User: The target is UPF0102 protein GCM10011489_18030, from Actinomycetes.

Target sequence: MSRAELGRWGEDVAAEYLGSLGWVILERNWCAVRSVAGVAGELDIIAVDGETLVVVEVKTRAGGLYDDPAEAVTRAKLAKMRSLTRAWLSGSERYWPTVRFDVVSVHRDDIDDRRIRHLRGVF

Starting minibinder: PPREKDPELDARRSLINPADFGADYDGPVVVEVLPTDDPDRVFVVITNEERESVVNVIKRAKLLEYLAQ

The two are predicted to dock like this:
């Protein structure tokens, strides 16, 4: 499985998991094609948990290594996610009183098992 | 961190593995079982007091085996 195929699979698993929680998925792989502030990039998942807008970074791993999902979000990555989120909000007609950033880590085992870690509010 | 060989075997037998939140975690957890798109599989969602979740995707039959003791 290629790195791109693994990433797509991990995002599919993450989206299915978030949907099972009752969250509503608004966007997947949203690109800031209209750069008002010169921001370029992509948000993995934008979802709604009740009245909270949740921007979810998805990390996917295969094989035996165990990683800490919190270590996957650097200060630079978080700053970029915030900038892209502001760009998305500028095009939204709906008001979002609460915005949160989550990380979902998907680990693919060799056989059938998947393990997901979900960290809420990582800032 | 990775577990020792014997603790790893014990953790594989447990539906709820406290080591997933840290080796010494002994606080309460909330367990939810949620459907997947595959009717033969479920999400087992284990959430600690800090709202961090570990989610296992397992076969329904395996869940029933765990519950039967």
């Amino acid at each position: 499985m290629s790195r791109a195929e693994l990433g797509r699979w991990g995002e599919d698993v993450a989206a299915e998991y978030l949907g099972s929680l009752g969250w509503v998925i608004l966007e997947r792989n949203w690109c800031a094609v209209r750069s008002v502030a010169g921001v370029a990039g992509e948000l993995d998942i934008i979802a709604v948990d009740g009245e909270t807008l949740v921007v979810v970074e998805v990390k996917t791993r295969a094989g035996g290594l165990y990683d800490d999902p919190a270590e996957a979000v650097t200060r630079a990555k978080l700053a970029k996610m915030r900038s892209l989120t502001r760009a998305w909000l500028s095009g939204s007609e709906r008001y979002w009183p609460t915005v949160r950033f989550d990380v979902v880590s998907v680990h693919r085992d060799d056989i059938d098992d998947r393990r997901i870690r979900h960290l809420r509010g990582v800032f | 961190p990775p577990r020792e060989k014997d603790p790893e075997l014990d953790a594989r037998r447990s539906l709820i593995n406290p080591a997933d939140f840290g080796a010494d975690y002994d606080g309460p957890v909330v367990v939810e079982v949620l459907p997947t798109d595959d009717p033969d599989r479920v999400f087992v969602v284990i959430t600690n007091e800090e709202r961090e979740s570990v989610v296992n995707v397992i076969k329904r039959a395996k869940l029933l085996e765990y519950l039967a003791q």

Model: All structures and outcomes here are computed predictions, with no experimental confirmation.

User: The first mutant carries E32R and D37K. Binder Glu32 has no steady target contact, while loop residue Asp37 rests against target Glu16 and hydrogen-bonds to it through the backbone. Should these edits go into affinity maturation?

Model: Yes; they are predicted to boost binding, and this mutant becomes the reference. Binder Lys37 keeps both contacts, Arg32 grazes target Leu21, and binder Arg41 gains a salt bridge to target Asp113. Removing a negative charge beside target Glu16 plausibly helps, though neither edit is tested alone.

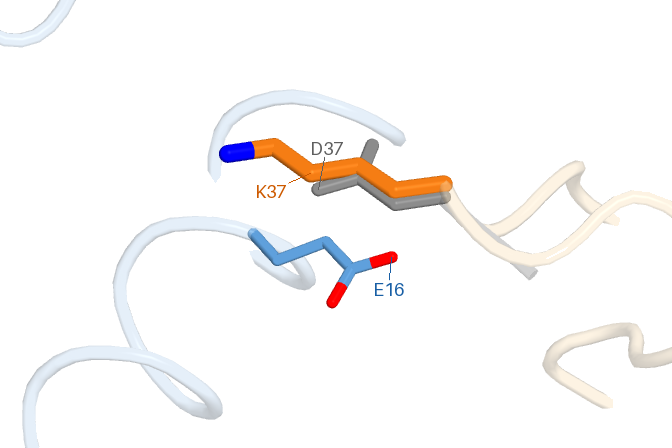
D37K beside target Glu16, with the old side chain gray, the new one orange and target residues blue. These views use one predicted model apiece and draw its polar contacts as dashes; the discussion ignores those that don't recur across predictions.

User: Binder Lys37 contacts target Glu16, and Val54, on the binder's third strand, lies against target Arg115 and Arg117. Should I expect K37L with V54E to boost binding?

Model: No, expect a decline. Binder Leu37 preserves the loop's contacts, while Glu54 forms a salt bridge with target Arg117 but leaves Arg115. The lost packing or the lost lysine charge may outweigh that bridge.

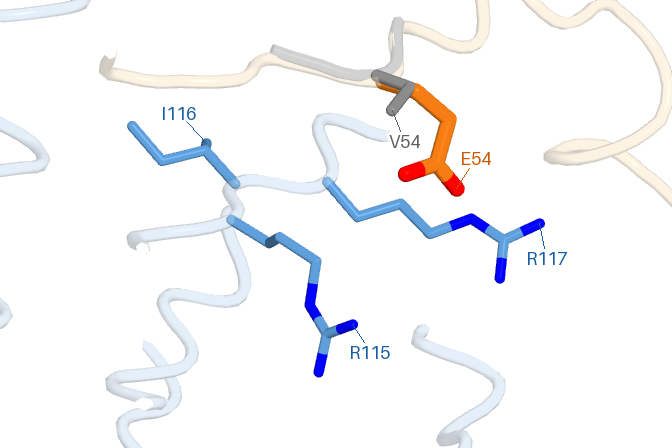
V54E with target Arg115, Ile116 and Arg117.

User: Binder Asp38 brushes target Glu16 from a loop, and binder Asn56, on the third strand, hydrogen-bonds to target Arg115. True or false: the D38Y, N56D mutant binds less tightly than the reference.

Model: True, it is predicted to bind less tightly. Binder Tyr38 finds no steady partner, Asp56 bridges to target Arg115, and binder Arg41 switches from target Asp113 to Asp112. A new charge pair again seems insufficient, but either edit could be responsible.

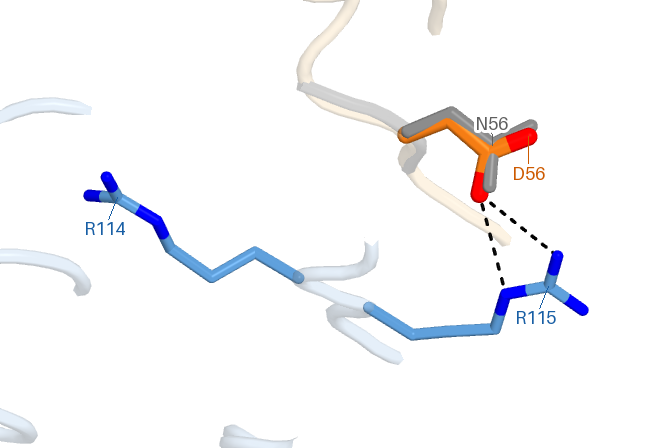
N56D with target Arg114 and Arg115.

User: Leu34, on the binder's first strand, nestles against target Ser20 and Leu21, and binder Ser53 pairs backbones with target His118. Should L34S and S53Y go into maturation?

Model: No; predicted binding falls sharply. Binder Tyr53 keeps the pairing, leans on target His118 and Arg120, and hydrogen-bonds to the latter. However, binder Ser34 hardly reaches target Ser20, and binder Phe43 loses target Ile116. Giving up leucine's nonpolar bulk may cost more than tyrosine adds.

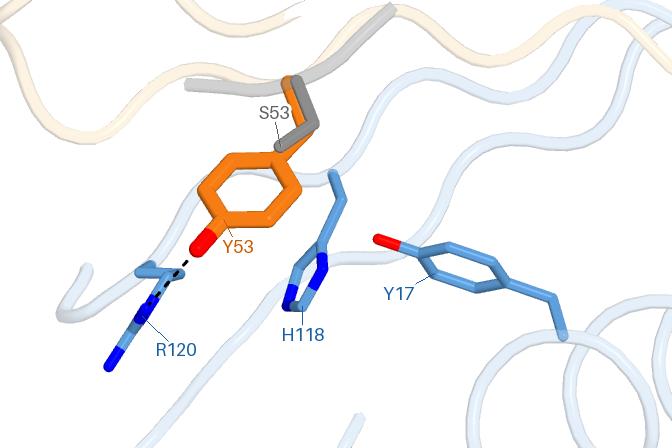
S53Y with target Tyr17, His118 and Arg120.

User: Binder Asp26 sits in a loop without lasting target contact. Should I expect D26P to boost binding?

Model: Yes, a boost is predicted, and D26P joins the reference. Pro26 makes no steady contact either. Elsewhere, binder Arg3 meets target Ser20, binder Arg41 moves from target Asp113 to Asp112, and binder Asp20 and Phe43 lose target Arg115 and Ile116, respectively. These shifts offer no clear explanation; proline may stiffen the loop favorably.

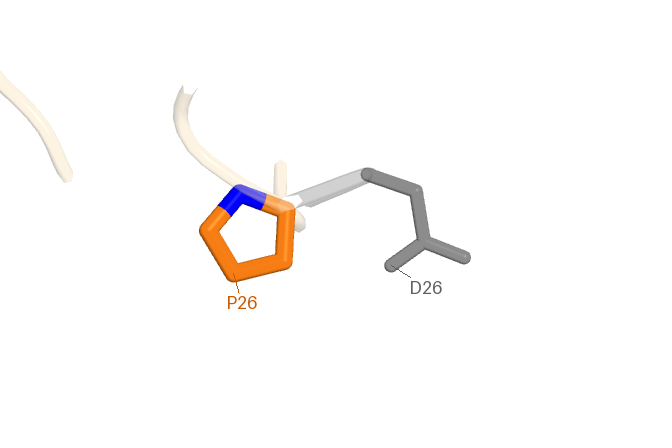
D26P, with no target residue close enough to draw.

User: Next come F21W and Y25D. Binder loop residue Phe21 grazes target Arg115, and binder Tyr25 has no stable target partner. True or false: this mutant binds less tightly than the reference.

Model: True, modelled binding is weaker. Neither new residue engages the target, and binder Val54 loses target Arg115 as binder Asp20 regains it. The effect may be indirect, through loop shape.

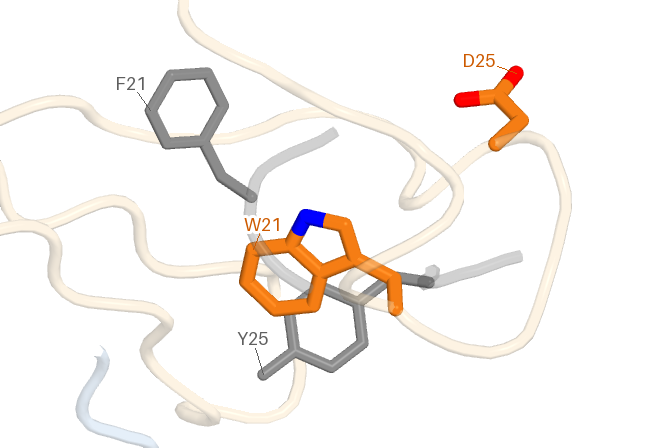
F21W and Y25D, with the old binder laid onto the new pose and no target residue near enough to draw.

User: Lys62, on the binder's second helix, forms a salt bridge with target Asp113. Should K62R go into maturation?

Model: Optional; predicted binding is about the same, so the reference stands. Arginine keeps the bridge, suggesting that either positive side chain serves.

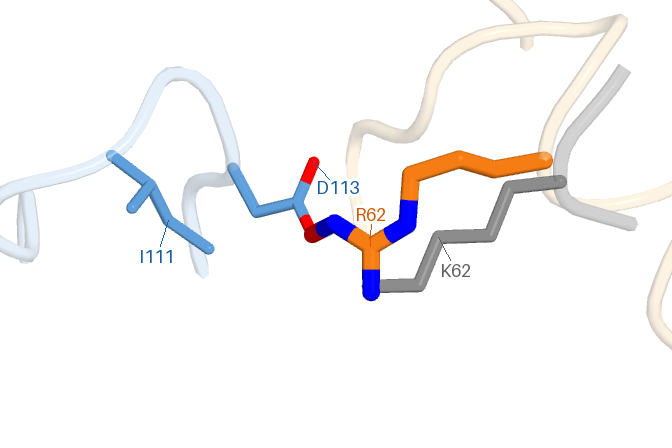
K62R with target Ile111 and Asp113.

User: Should I expect F21W alone to boost binding, given binder Phe21's faint contact with target Arg115?

Model: No, expect essentially no change, and the reference keeps phenylalanine. Tryptophan loses that contact at little apparent cost, which points to Y25D in the earlier pair's decline.

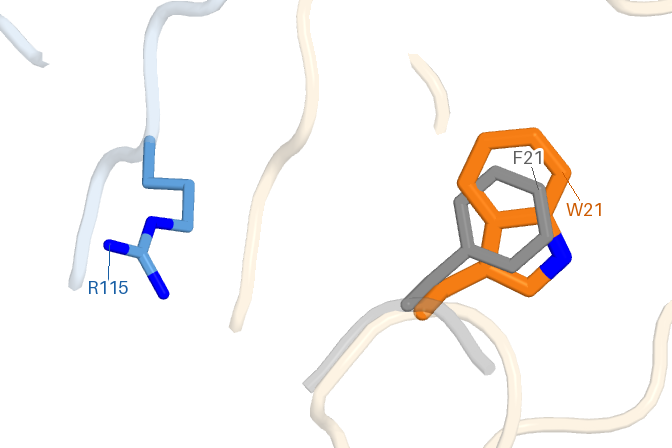
F21W with target Arg115.

User: Neither Pro7, in the binder's first helix, nor binder Tyr25 steadily touches the target. True or false: the P7V, Y25D mutant binds less tightly than the reference.

Model: True, its computed binding is weaker. Both positions remain out of contact. Binder Glu52 gains a bridge to target Arg117, among other shifts, but binder Val54 again loses target Arg115. Both Y25D mutants decline, so the tyrosine may support the binder's own structure.

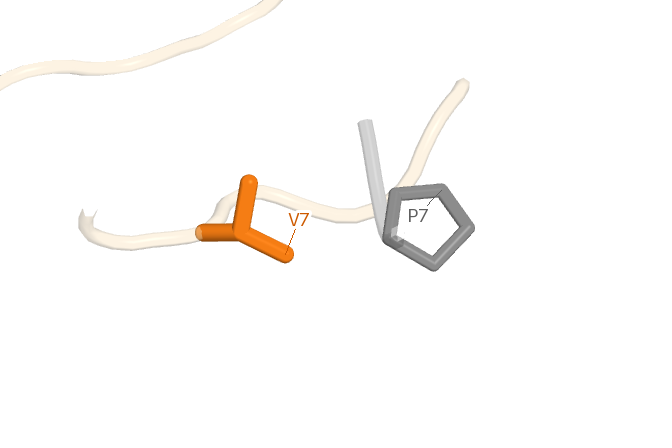
P7V, with the old binder laid onto the new pose and no target residue within drawing range.

User: Phe43, on the binder's second strand, lies against target Glu16, Tyr17 and Ser20, while binder Phe21 skims target Arg115. Should F21R and F43Y go into maturation?

Model: No; they are predicted to undermine binding severely. The mutant cannot be placed reliably, so its contacts are unknown. The added hydroxyl might fit poorly against the target helix, or the arginine might repel target Arg115.

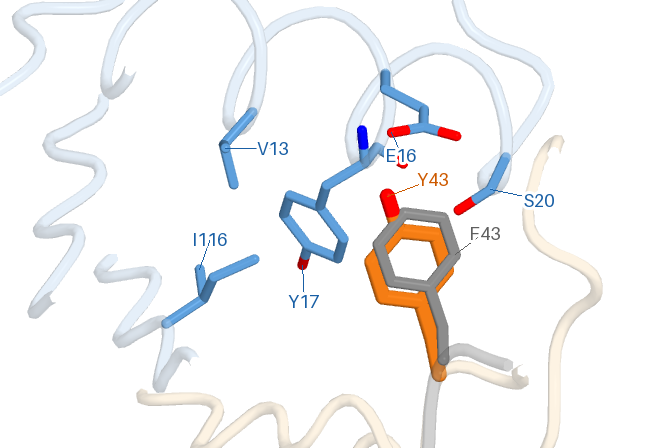
F43Y with target Val13, Glu16, Tyr17, Ser20 and Ile116.

User: Binder Pro7 and second-helix Tyr66 both lack steady target contacts. Should I expect P7V with Y66H to boost binding?

Model: Yes, a boost is predicted, and both enter the reference. Neither new residue engages the target, but binder Arg3 leaves target Ser20, and binder Arg32 no longer sits near target Arg120. Less repulsion between the latter two might help, though the contacts neither settle the cause nor separate the edits.

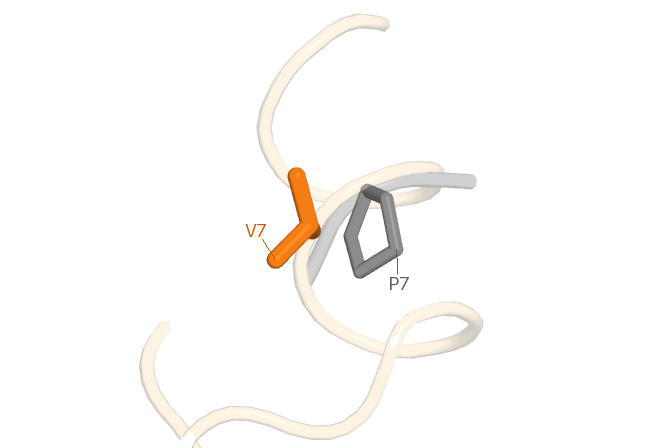
P7V, with no target residue near enough to show.

User: Binder Phe21 and Asp38 only brush target Arg115 and Glu16, respectively. True or false: the F21D, D38Y mutant binds less tightly than the reference.

Model: True, far less tightly in the prediction, with no dependable binding arrangement. Binder position 21 tolerates tryptophan, whereas both mutants placing a charge there fare badly, so an aromatic ring may support the fold. Still, D38Y also features in an earlier decline.

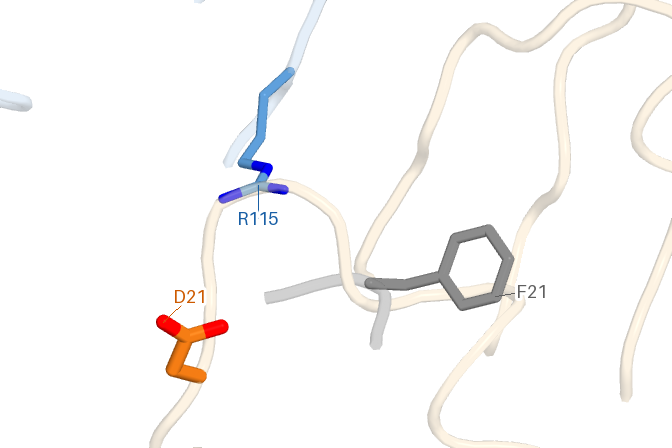
F21D with target Arg115, the mutant laid onto the earlier design's pose.

User: Arg13, in the binder's first helix, has no lasting target contact, and binder Lys62 pairs with target Asp113. Should R13V and K62R go into maturation?

Model: No; they are expected to undermine binding. Binder Val13 stays out of contact and Arg62 keeps the bridge. Since K62R alone is neutral on an earlier reference, R13V is the likelier cause, perhaps because valine suits helices poorly.

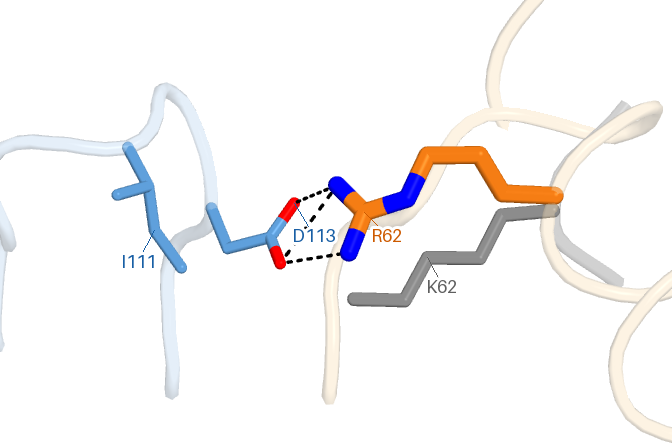
K62R beside target Ile111 and Asp113.

User: Arg51, on the binder's third strand, rests on target Arg120 near the equally positive Arg100, and binder Lys62 bridges to target Asp113. Should I expect R51Q with K62N to boost binding?

Model: No, expect a decline. Binder Gln51 still touches target Arg120, without the repulsion, but binder Asn62 loses the bridge and Asn56 loses its hydrogen bond to target Arg115. Those losses probably outweigh the relief.

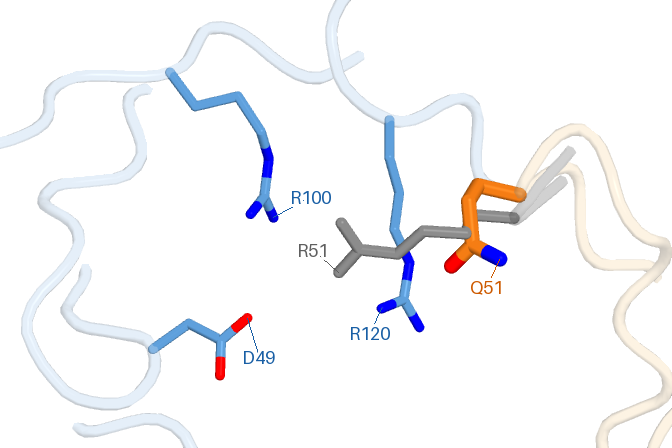
R51Q with target Asp49, Arg100 and Arg120.

User: Binder loop residue Gly22 lightly touches target Arg115 and Arg117, and binder Lys62 holds target Asp113. True or false: the G22Q, K62N mutant binds less tightly than the reference.

Model: True, the predicted drop is large, and no trustworthy pose emerges. Asparagine cannot supply the salt bridge, and the loop may need glycine's small size or flexibility.

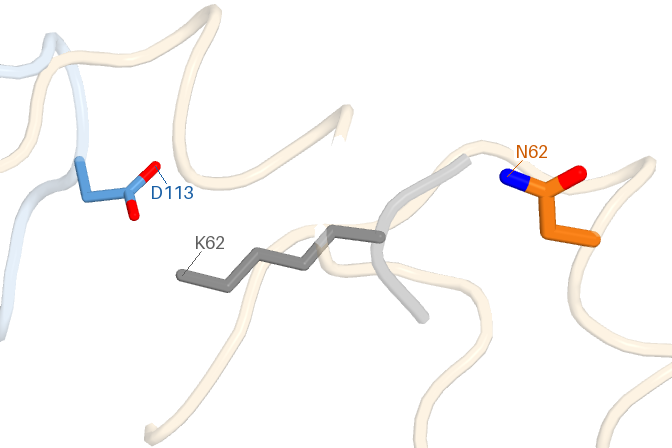
K62N with target Asp113, the mutant laid onto the earlier design's pose.

User: Binder Phe43 covers target Glu16, Tyr17 and Ser20, and binder Arg51 leans on target Arg120. Should F43N and R51H go into maturation?

Model: No; modelled binding is far weaker. Binder His51 still touches target Arg120, but binder Asn43 offers only a hydrogen bond to target Ser20, which binder Leu34 no longer reaches. Losing the ring's broad packing is the likeliest reason.

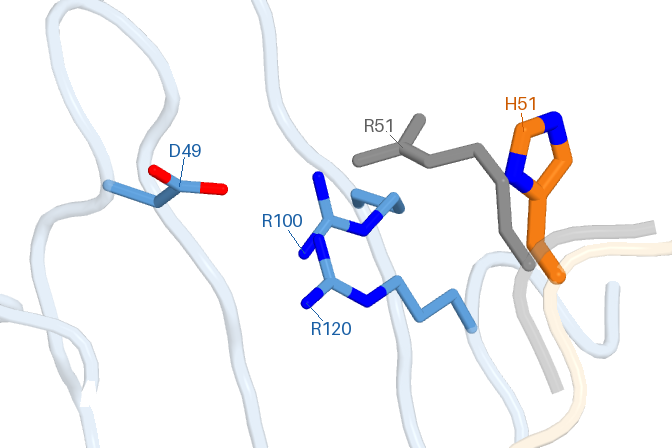
R51H with target Asp49, Arg100 and Arg120.

User: Which design is best overall, and what does this target want?

Model: The best carries P7V, D26P, E32R, D37K and Y66H. It is predicted to bind far better than the start, with a confidently modelled interface.

Final sequence: PPREKDVELDARRSLINPADFGADYPGPVVVRVLPTKDPDRVFVVITNEERESVVNVIKRAKLLEHLAQ

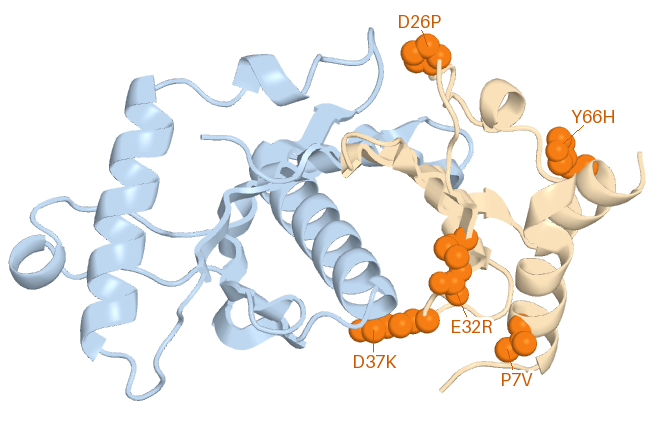
The final complex, with the target pale blue, the binder pale orange and side chains that differ from the start as orange spheres.

The predictions favor a binder strand whose Ser53, Val55 and Val57 pair backbones with target His118, Ile116 and Arg114. Along it, binder Val54 and Asn56 supply packing and a neutral hydrogen bond to target Arg115. Against the target helix, they favor nonpolar bulk at binder positions 34 and 43, and apparently lysine at 37. Binder position 62 seems to need a positive charge for target Asp113.

In the binder's loops, they favor an aromatic residue at 21, glycine at 22, tyrosine at 25 and proline at 26, though much of this rests on paired edits. They discourage putting charges in place of those rings, trading nonpolar packing for polar contacts, and adding acids simply because target arginines are nearby.